Nanobody variants against a SnoaL-like domain-containing protein

The target is a SnoaL-like domain-containing protein from Actinomycetes.

Target sequence: MTLDPDAVVRRLQECFNTRQFDQADELHTPNFFSHALGTTGFDAGKSVWRSLVTQFPDIRVVAEDVLVDRDRVAVRSSVEGLPVADGGPSPMMIEIFRIDNGRIAENWAVGTGLPYSAETL

Starting nanobody (the binder), numbered sequentially rather than by an antibody scheme: QVQLVESGGGMVQPGGSLRLSCAASGFTLQYYDMSWVRRAPGKGPEWVSTIRANDGSINYADSVKGRFTISRDNAKNTLYLQMNSLKPEDTALYYCAARLPQFGIYHWGQGTQVTVSS

The two are predicted to dock like this:
Amino acid sequence: MTLDPDAVVRRLQECFNTRQFDQADELHTPNFFSHALGTTGFDAGKSVWRSLVTQFPDIRVVAEDVLVDRDRVAVRSSVEGLPVADGGPSPMMIEIFRIDNGRIAENWAVGTGLPYSAETL
Amino acid sequence: QVQLVESGGGMVQPGGSLRLSCAASGFTLQYYDMSWVRRAPGKGPEWVSTIRANDGSINYADSVKGRFTISRDNAKNTLYLQMNSLKPEDTALYYCAARLPQFGIYHWGQGTQVTVSS
Repeated sequence: MTLDPDAVVRRLQECFNTRQFDQADELHTPNFFSHALGTTGFDAGKSVWRSLVTQFPDIRVVAEDVLVDRDRVAVRSSVEGLPVADGGPSPMMIEIFRIDNGRIAENWAVGTGLPYSAETL
Repeated sequence: QVQLVESGGGMVQPGGSLRLSCAASGFTLQYYDMSWVRRAPGKGPEWVSTIRANDGSINYADSVKGRFTISRDNAKNTLYLQMNSLKPEDTALYYCAARLPQFGIYHWGQGTQVTVSS
């Protein structure tokens, strides 16, 4: 039976937020493709996750809007645990997922990034 | 620990060449959009070149096209900038920068100084 598409994506975010990276493997199809990384399989994304939490130990994502249209899920998330310029907006990202039989088959992603402070450069 | 460390800067006469390196640690360089950015004395930052993670496409600022070449060695986790036909206006502090498109997060190095003078 097909799982609700948004439930898969919420579970993916839970895996990131609880650092259960290996548990996220089963949320993806074997031929999952990341358009942001240009990679097949989840190993590249998992490597990125490990690097992020090493740099930012308190990083977490919070779903703000979740929109479902058939096999597609669009998620707008805020990103917590990053340095934020005084008075600046929290970083956010937008992701689109294509779900195939209860697993993530493709994703697209873009984020607004860290607010840049003059002291960084 | 995430780090970018630039090296290869120095003093060179006009018309000379230098090769800059940027060694990445704590992350896999090939999954990031990698850029060189320079800051000349008394000026703001100027983008020089980018190599993209997803398709490996390369772009240059007009001021350096035909003279500079960006490249990367994923096995060594290192970004390069080959600079030929150097001019006094290329004098700047050169930074490498890594951008993670999904989160929009940047990492920056401390920079390496390039000085082109007679």

Every structure and every effect on binding described here is a computed prediction, and none has been measured.

The first step changes the binder's CDR3 with F103N, and predicted affinity falls sharply. In the starting design, which serves as the reference, F103 rests against target L52, I59, V79 and M93, and its backbone hydrogen-bonds to that of target G113. With asparagine, the binder has no reliable placement on the target. A small polar amide is probably a poor substitute for an aromatic ring among these hydrophobic side chains. F103 stays.

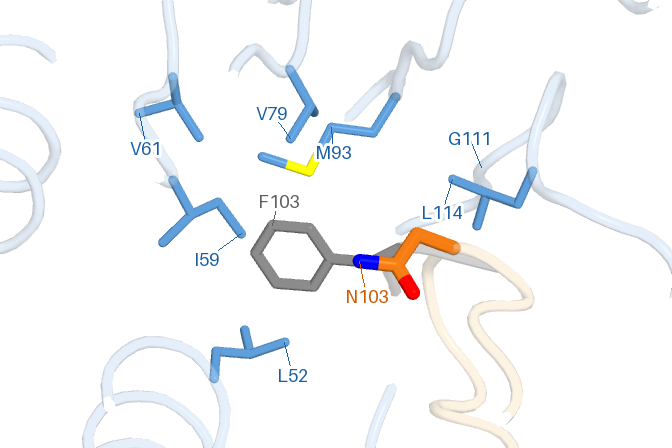
Binder change F103N, with the old side chain in gray, the new one in orange, and target residues including L52, I59, V79 and M93 in blue. In every panel, a dashed line is a polar contact in that particular model; the text counts only contacts that most of the models share.

Next, Q30R in CDR1 is paired with N54S in CDR2, and predicted affinity rises. Q30 has no stable contact, whereas R30 hydrogen-bonds to the backbone of target L37 and G38. Position 54 only grazes the target loop from H35 to G38 with either side chain, and elsewhere binder H107 loses its packing against target Q55. Arginine's long reach and hydrogen-bond donors make it the likelier source of the gain, although this step does not separate the two changes. Both are carried into the new reference.

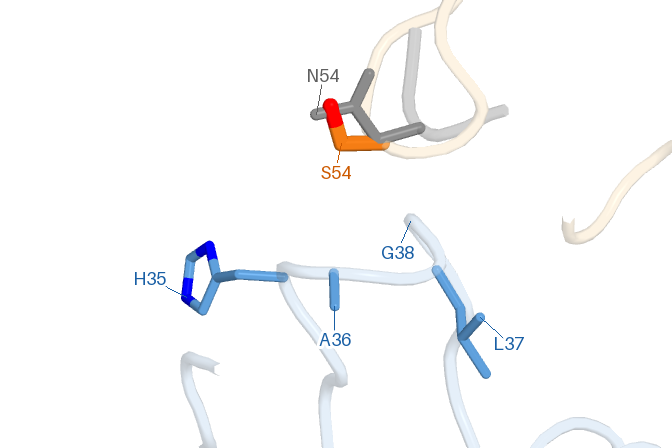
Binder change N54S beside target H35, A36, L37 and G38.

The combination of A53V in CDR2 and R99T in CDR3 is strongly disfavored by the calculation. In the reference, A53 lightly brushes target A36, L37 and G38, while R99 hydrogen-bonds to the backbone of target G111. The variant yields no dependable model of the complex. Threonine may be too short to reach that backbone, and valine may crowd the target loop, but either change could be responsible. Neither is kept.

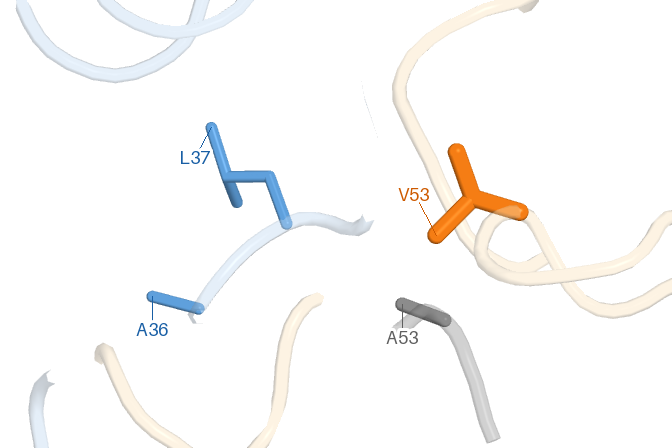
Binder change A53V next to target A36 and L37.

With R30D alone, predicted affinity drops steeply. The arginine's hydrogen bonds to target L37 and G38 disappear, and aspartate finds no lasting contact in their place. It is shorter and cannot donate hydrogen bonds to backbone carbonyls, which plausibly explains the loss. Because nothing else changes, this step shows that the side chain at binder position 30 matters to the prediction in its own right.

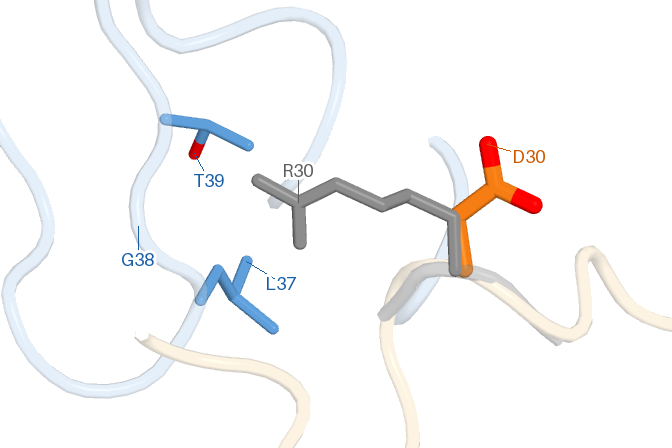
Binder change R30D with target L37, G38 and T39.

Changing R30S and S54P together also lowers predicted affinity by a wide margin. In the reference, both positions face the same target loop, R30 bonding to L37 and G38 and S54 skimming H35 through G38. The variant cannot be placed with confidence. Serine presumably lacks arginine's reach, and proline may distort CDR2 by restricting its backbone, though their separate effects are unknown.

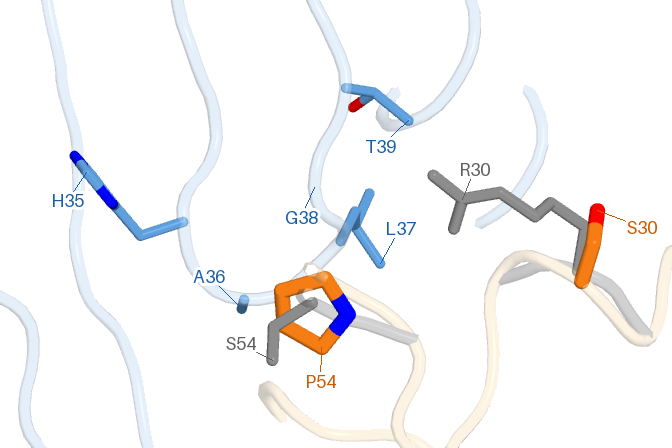
Binder changes R30S and S54P, laid onto the reference pose, with target H35 through T39.

The same positions then take R30I and S54R, a pair that the calculation heavily disfavors. No trustworthy binding arrangement replaces the one in which R30 bonds to target L37 and G38 and S54 lies at the edge of that loop. An isoleucine side chain cannot form hydrogen bonds, and an arginine in CDR2 apparently does not make up for the one removed from CDR1. The reference is unchanged.

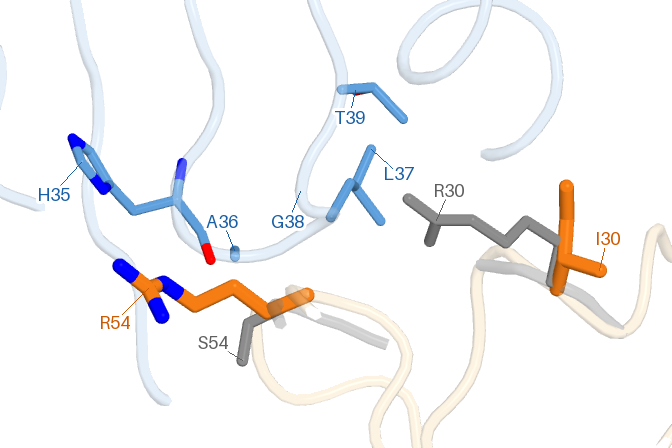
Binder changes R30I and S54R along the target loop from H35 to T39.

When S54R is combined with R30T, predicted affinity again falls far below that of the reference. Here the contacts can be read: T30 has no persistent contact with the target, and R54 merely brushes target H35 through G38, as serine does. The longer side chain at position 54 thus gains no evident grip. This suggests that the target loop needs a well-placed donor, and that a positive charge somewhere nearby is not enough.

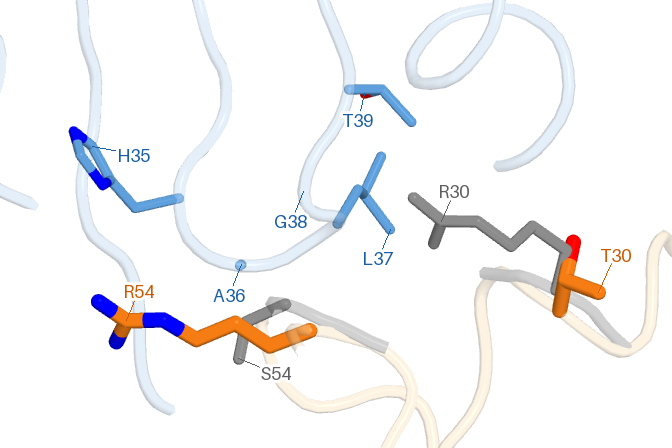
Binder changes R30T and S54R near target H35, A36, L37, G38 and T39.

F103N is tried again, now on the reference carrying R30 and S54, and brings a large fall in predicted affinity. The phenylalanine sits against target L52, I59, V79 and M93 in this background too, and the asparagine variant once more has no convincing placement. The added hydrogen bonding from CDR1 seems unable to compensate for losing this hydrophobic packing.

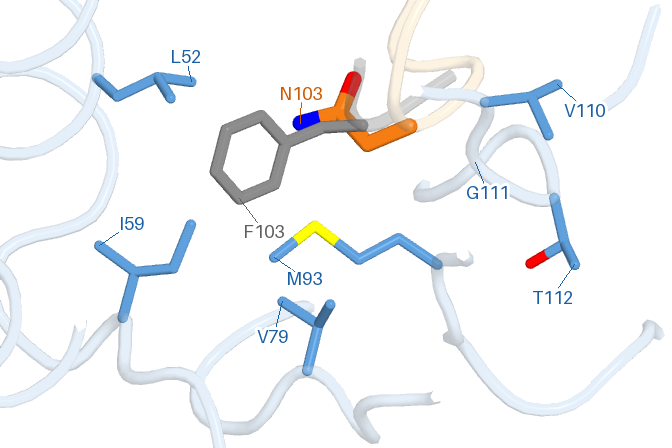
Binder change F103N, overlaid on the reference pose, among target residues including L52, I59, V79 and M93.

Two CDR3 changes, R99W and Q102H, are together strongly disfavored by the calculation. Both original residues engage the backbone of target G111, and Q102, which does so through its own backbone, also lies against target A36 and A109. How the variant would sit is unresolved. Rigid rings may fit poorly where flexible side chains approach this target strand, but the loss cannot be assigned to one change. R99 and Q102 remain.

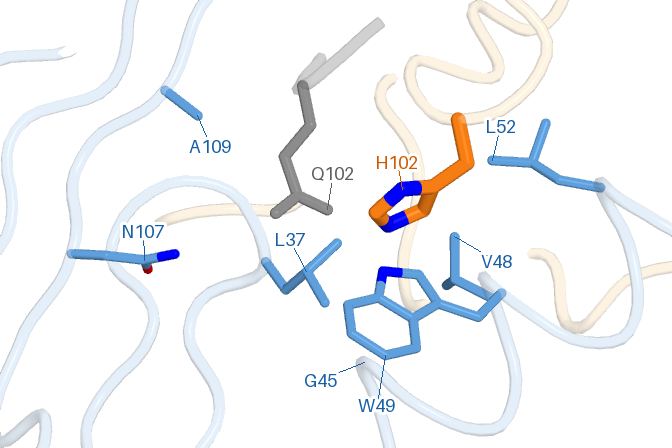
Binder change Q102H, laid onto the reference pose, with target residues including L37, V48, W49 and A109.

Predicted affinity falls sharply when A53F is combined with R99Q. The reference has A53 just within reach of target A36, L37 and G38 and R99 bonded to target G111, while the variant gives no reliable complex. Phenylalanine could be too bulky beside the loop, or glutamine too short to replace arginine. As with A53V and R99T, position 53 grows while R99 is removed, so the two explanations stay entangled.

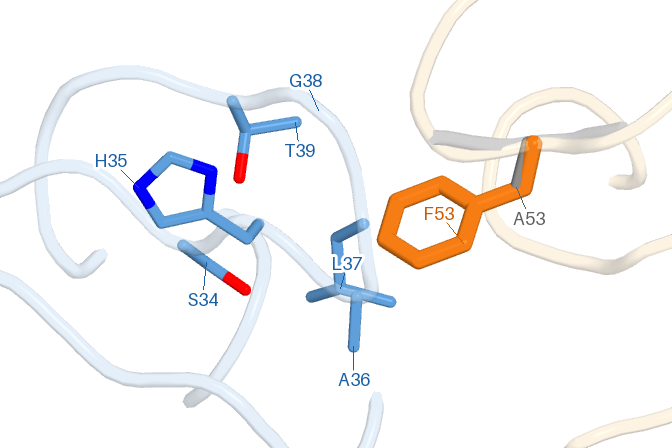
Binder change A53F, superimposed on the reference pose, beside target S34 through T39.

The next step joins Y31L in CDR1 with F103I in CDR3, and predicted affinity falls, though less steeply. Y31 lies against target T39, A44 and V48; leucine keeps A44 and V48 and trades T39 for L37. I103 retains target L52 and V79 and makes a backbone hydrogen bond with G113, but loses I59 and M93. Binder framework residue R39 also gains packing against target L121. Staying hydrophobic appears to preserve the binding arrangement, while the smaller side chains may fill it less well. Their individual costs are unknown, and neither is adopted.

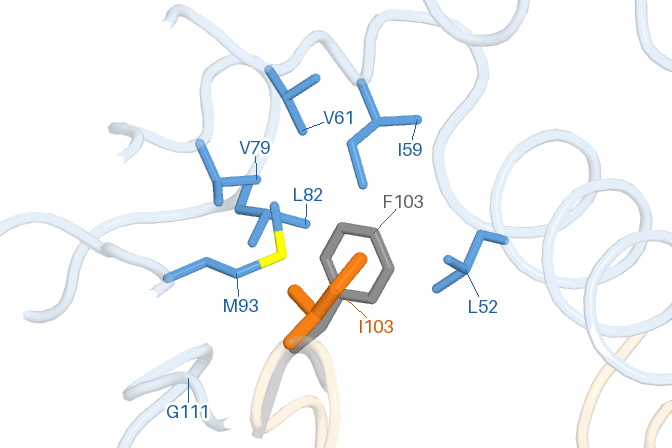
Binder change F103I among target residues including L52, I59, V79 and M93.

F27S in CDR1 together with L100I in CDR3 is heavily disfavored by the calculation. F27 only grazes target S51, whereas L100 rests on V48 and L52 of the same target helix. The variant has no well-defined position on the target. Isoleucine branches closer to the backbone than leucine and may fit the helix less well, or serine may leave CDR1 poorly supported. The pair is dropped without either cause being established.

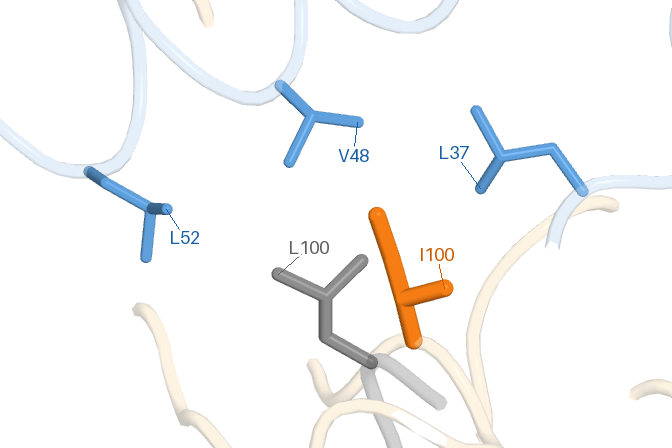
Binder change L100I with target L37, V48 and L52.

With the single change F27H, predicted affinity rises. The faint contact between F27 and target S51 gives way to a histidine with no consistent target contact, so the contacts do not explain the gain. An indirect effect on the shape of CDR1 is possible but unproven. H27 joins R30 and S54 in the new reference.

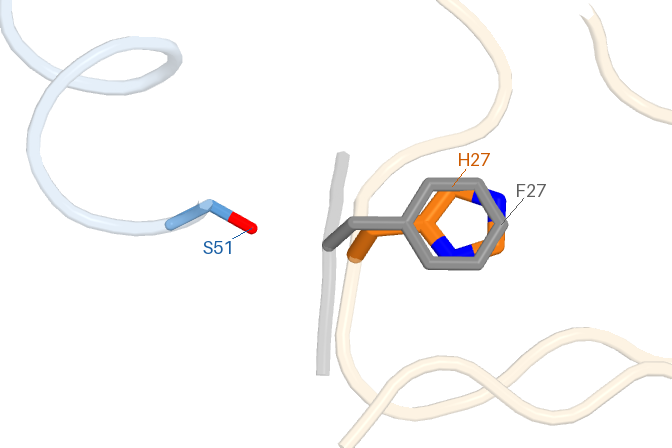
Binder change F27H near target S51.

On this reference, R30Y causes a large drop in predicted affinity. R30 still hydrogen-bonds to the backbone of target L37 and G38, and the tyrosine variant cannot be positioned reliably. Tyrosine has a donor of its own, but on a rigid ring that probably cannot reproduce arginine's geometry. Its bulk may also interfere, since the starting design has a defined pose without any firm contact from Q30.

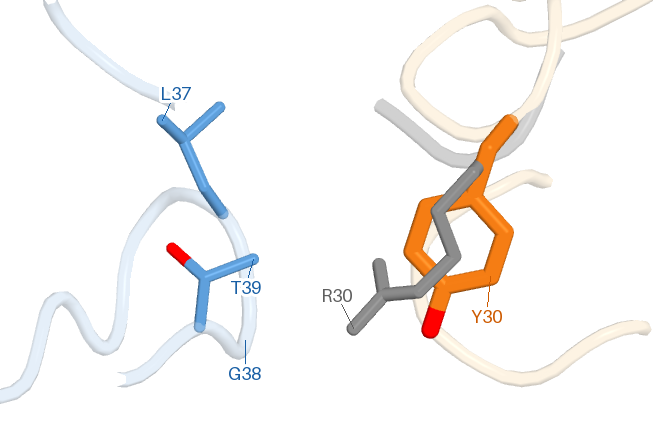
Binder change R30Y beside target L37, G38 and T39.

Y106H, in CDR3, is strongly disfavored by the calculation. Y106 packs against target P115, while H106 instead shows a backbone hydrogen bond with target Y116. Aromatic rings often sit well against proline, and the smaller, more polar histidine may give up more in packing than the new bond returns. Y106 is retained.

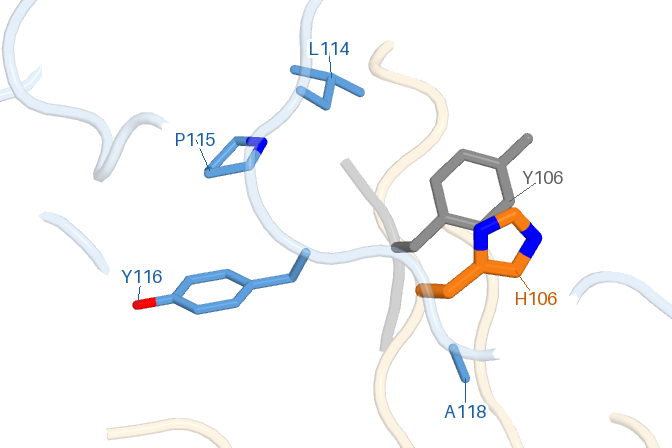
Binder change Y106H with target L114, P115, Y116 and A118.

Pairing Q102Y with G104H, both in CDR3, sends predicted affinity far down. In the reference, Q102 contacts target L37 and A109 and pairs its backbone with G111, while G104 passes lightly over target G111 through L114. No credible complex emerges for the variant. Both changes add bulk where CDR3 runs close to the target backbone, so crowding is a reasonable inference, though neither is tested alone. The reference stands.

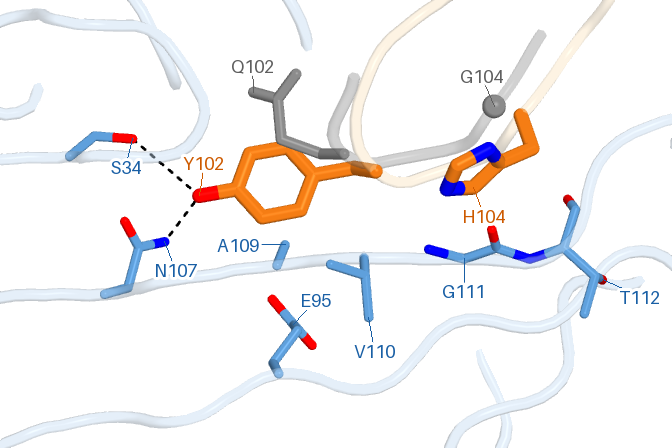
Binder changes Q102Y and G104H with target residues including A109, V110, G111 and T112.

The best design overall carries F27H, Q30R and N54S. The calculation favors it by a wide margin over the start, and its interface is predicted with moderate confidence.

Final nanobody sequence: QVQLVESGGGMVQPGGSLRLSCAASGHTLRYYDMSWVRRAPGKGPEWVSTIRASDGSINYADSVKGRFTISRDNAKNTLYLQMNSLKPEDTALYYCAARLPQFGIYHWGQGTQVTVSS

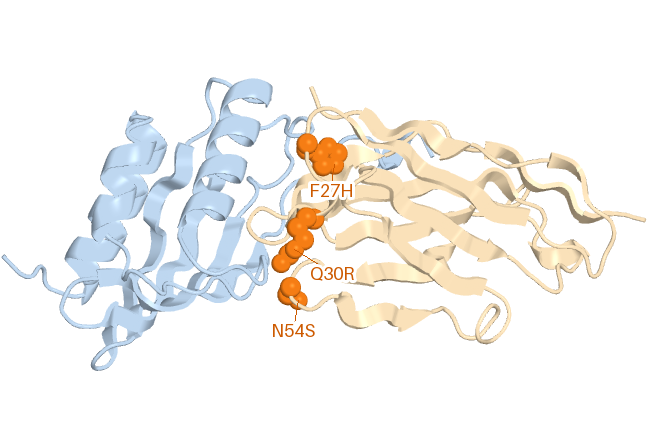
The whole final complex, with the target in pale blue, the binder in pale orange and the side chains that differ from the start as orange spheres.

The predictions favor a binder whose CDR3 combines backbone pairing with hydrophobic packing. Binder R99, P101 and Q102 hydrogen-bond to the backbone of target G111, and F103 to that of G113. In the final model, F103 also packs against target L52, I59 and M93, L100 against V48 and L52, I105 against F56 and L82, and Y106 against P115. Single changes support a large hydrophobic side chain at 103 and tyrosine over histidine at 106. Binder H107 bonds to target Q55, and framework residues R39, Y95 and W108 meet target L121, but these positions are untested.

In CDR1, the predictions favor arginine at 30 to reach the backbone of target L37 and G38, and histidine over phenylalanine at 27 for reasons the contacts leave open. Binder Y31 covers target L37, T39, A44 and V48. They disfavor a small polar residue at binder position 103 and aspartate or tyrosine at 30. On the weaker evidence of paired changes, they also favor keeping Y31, R99, L100 and Q102, and avoiding added bulk at binder positions 53, 54 and 104.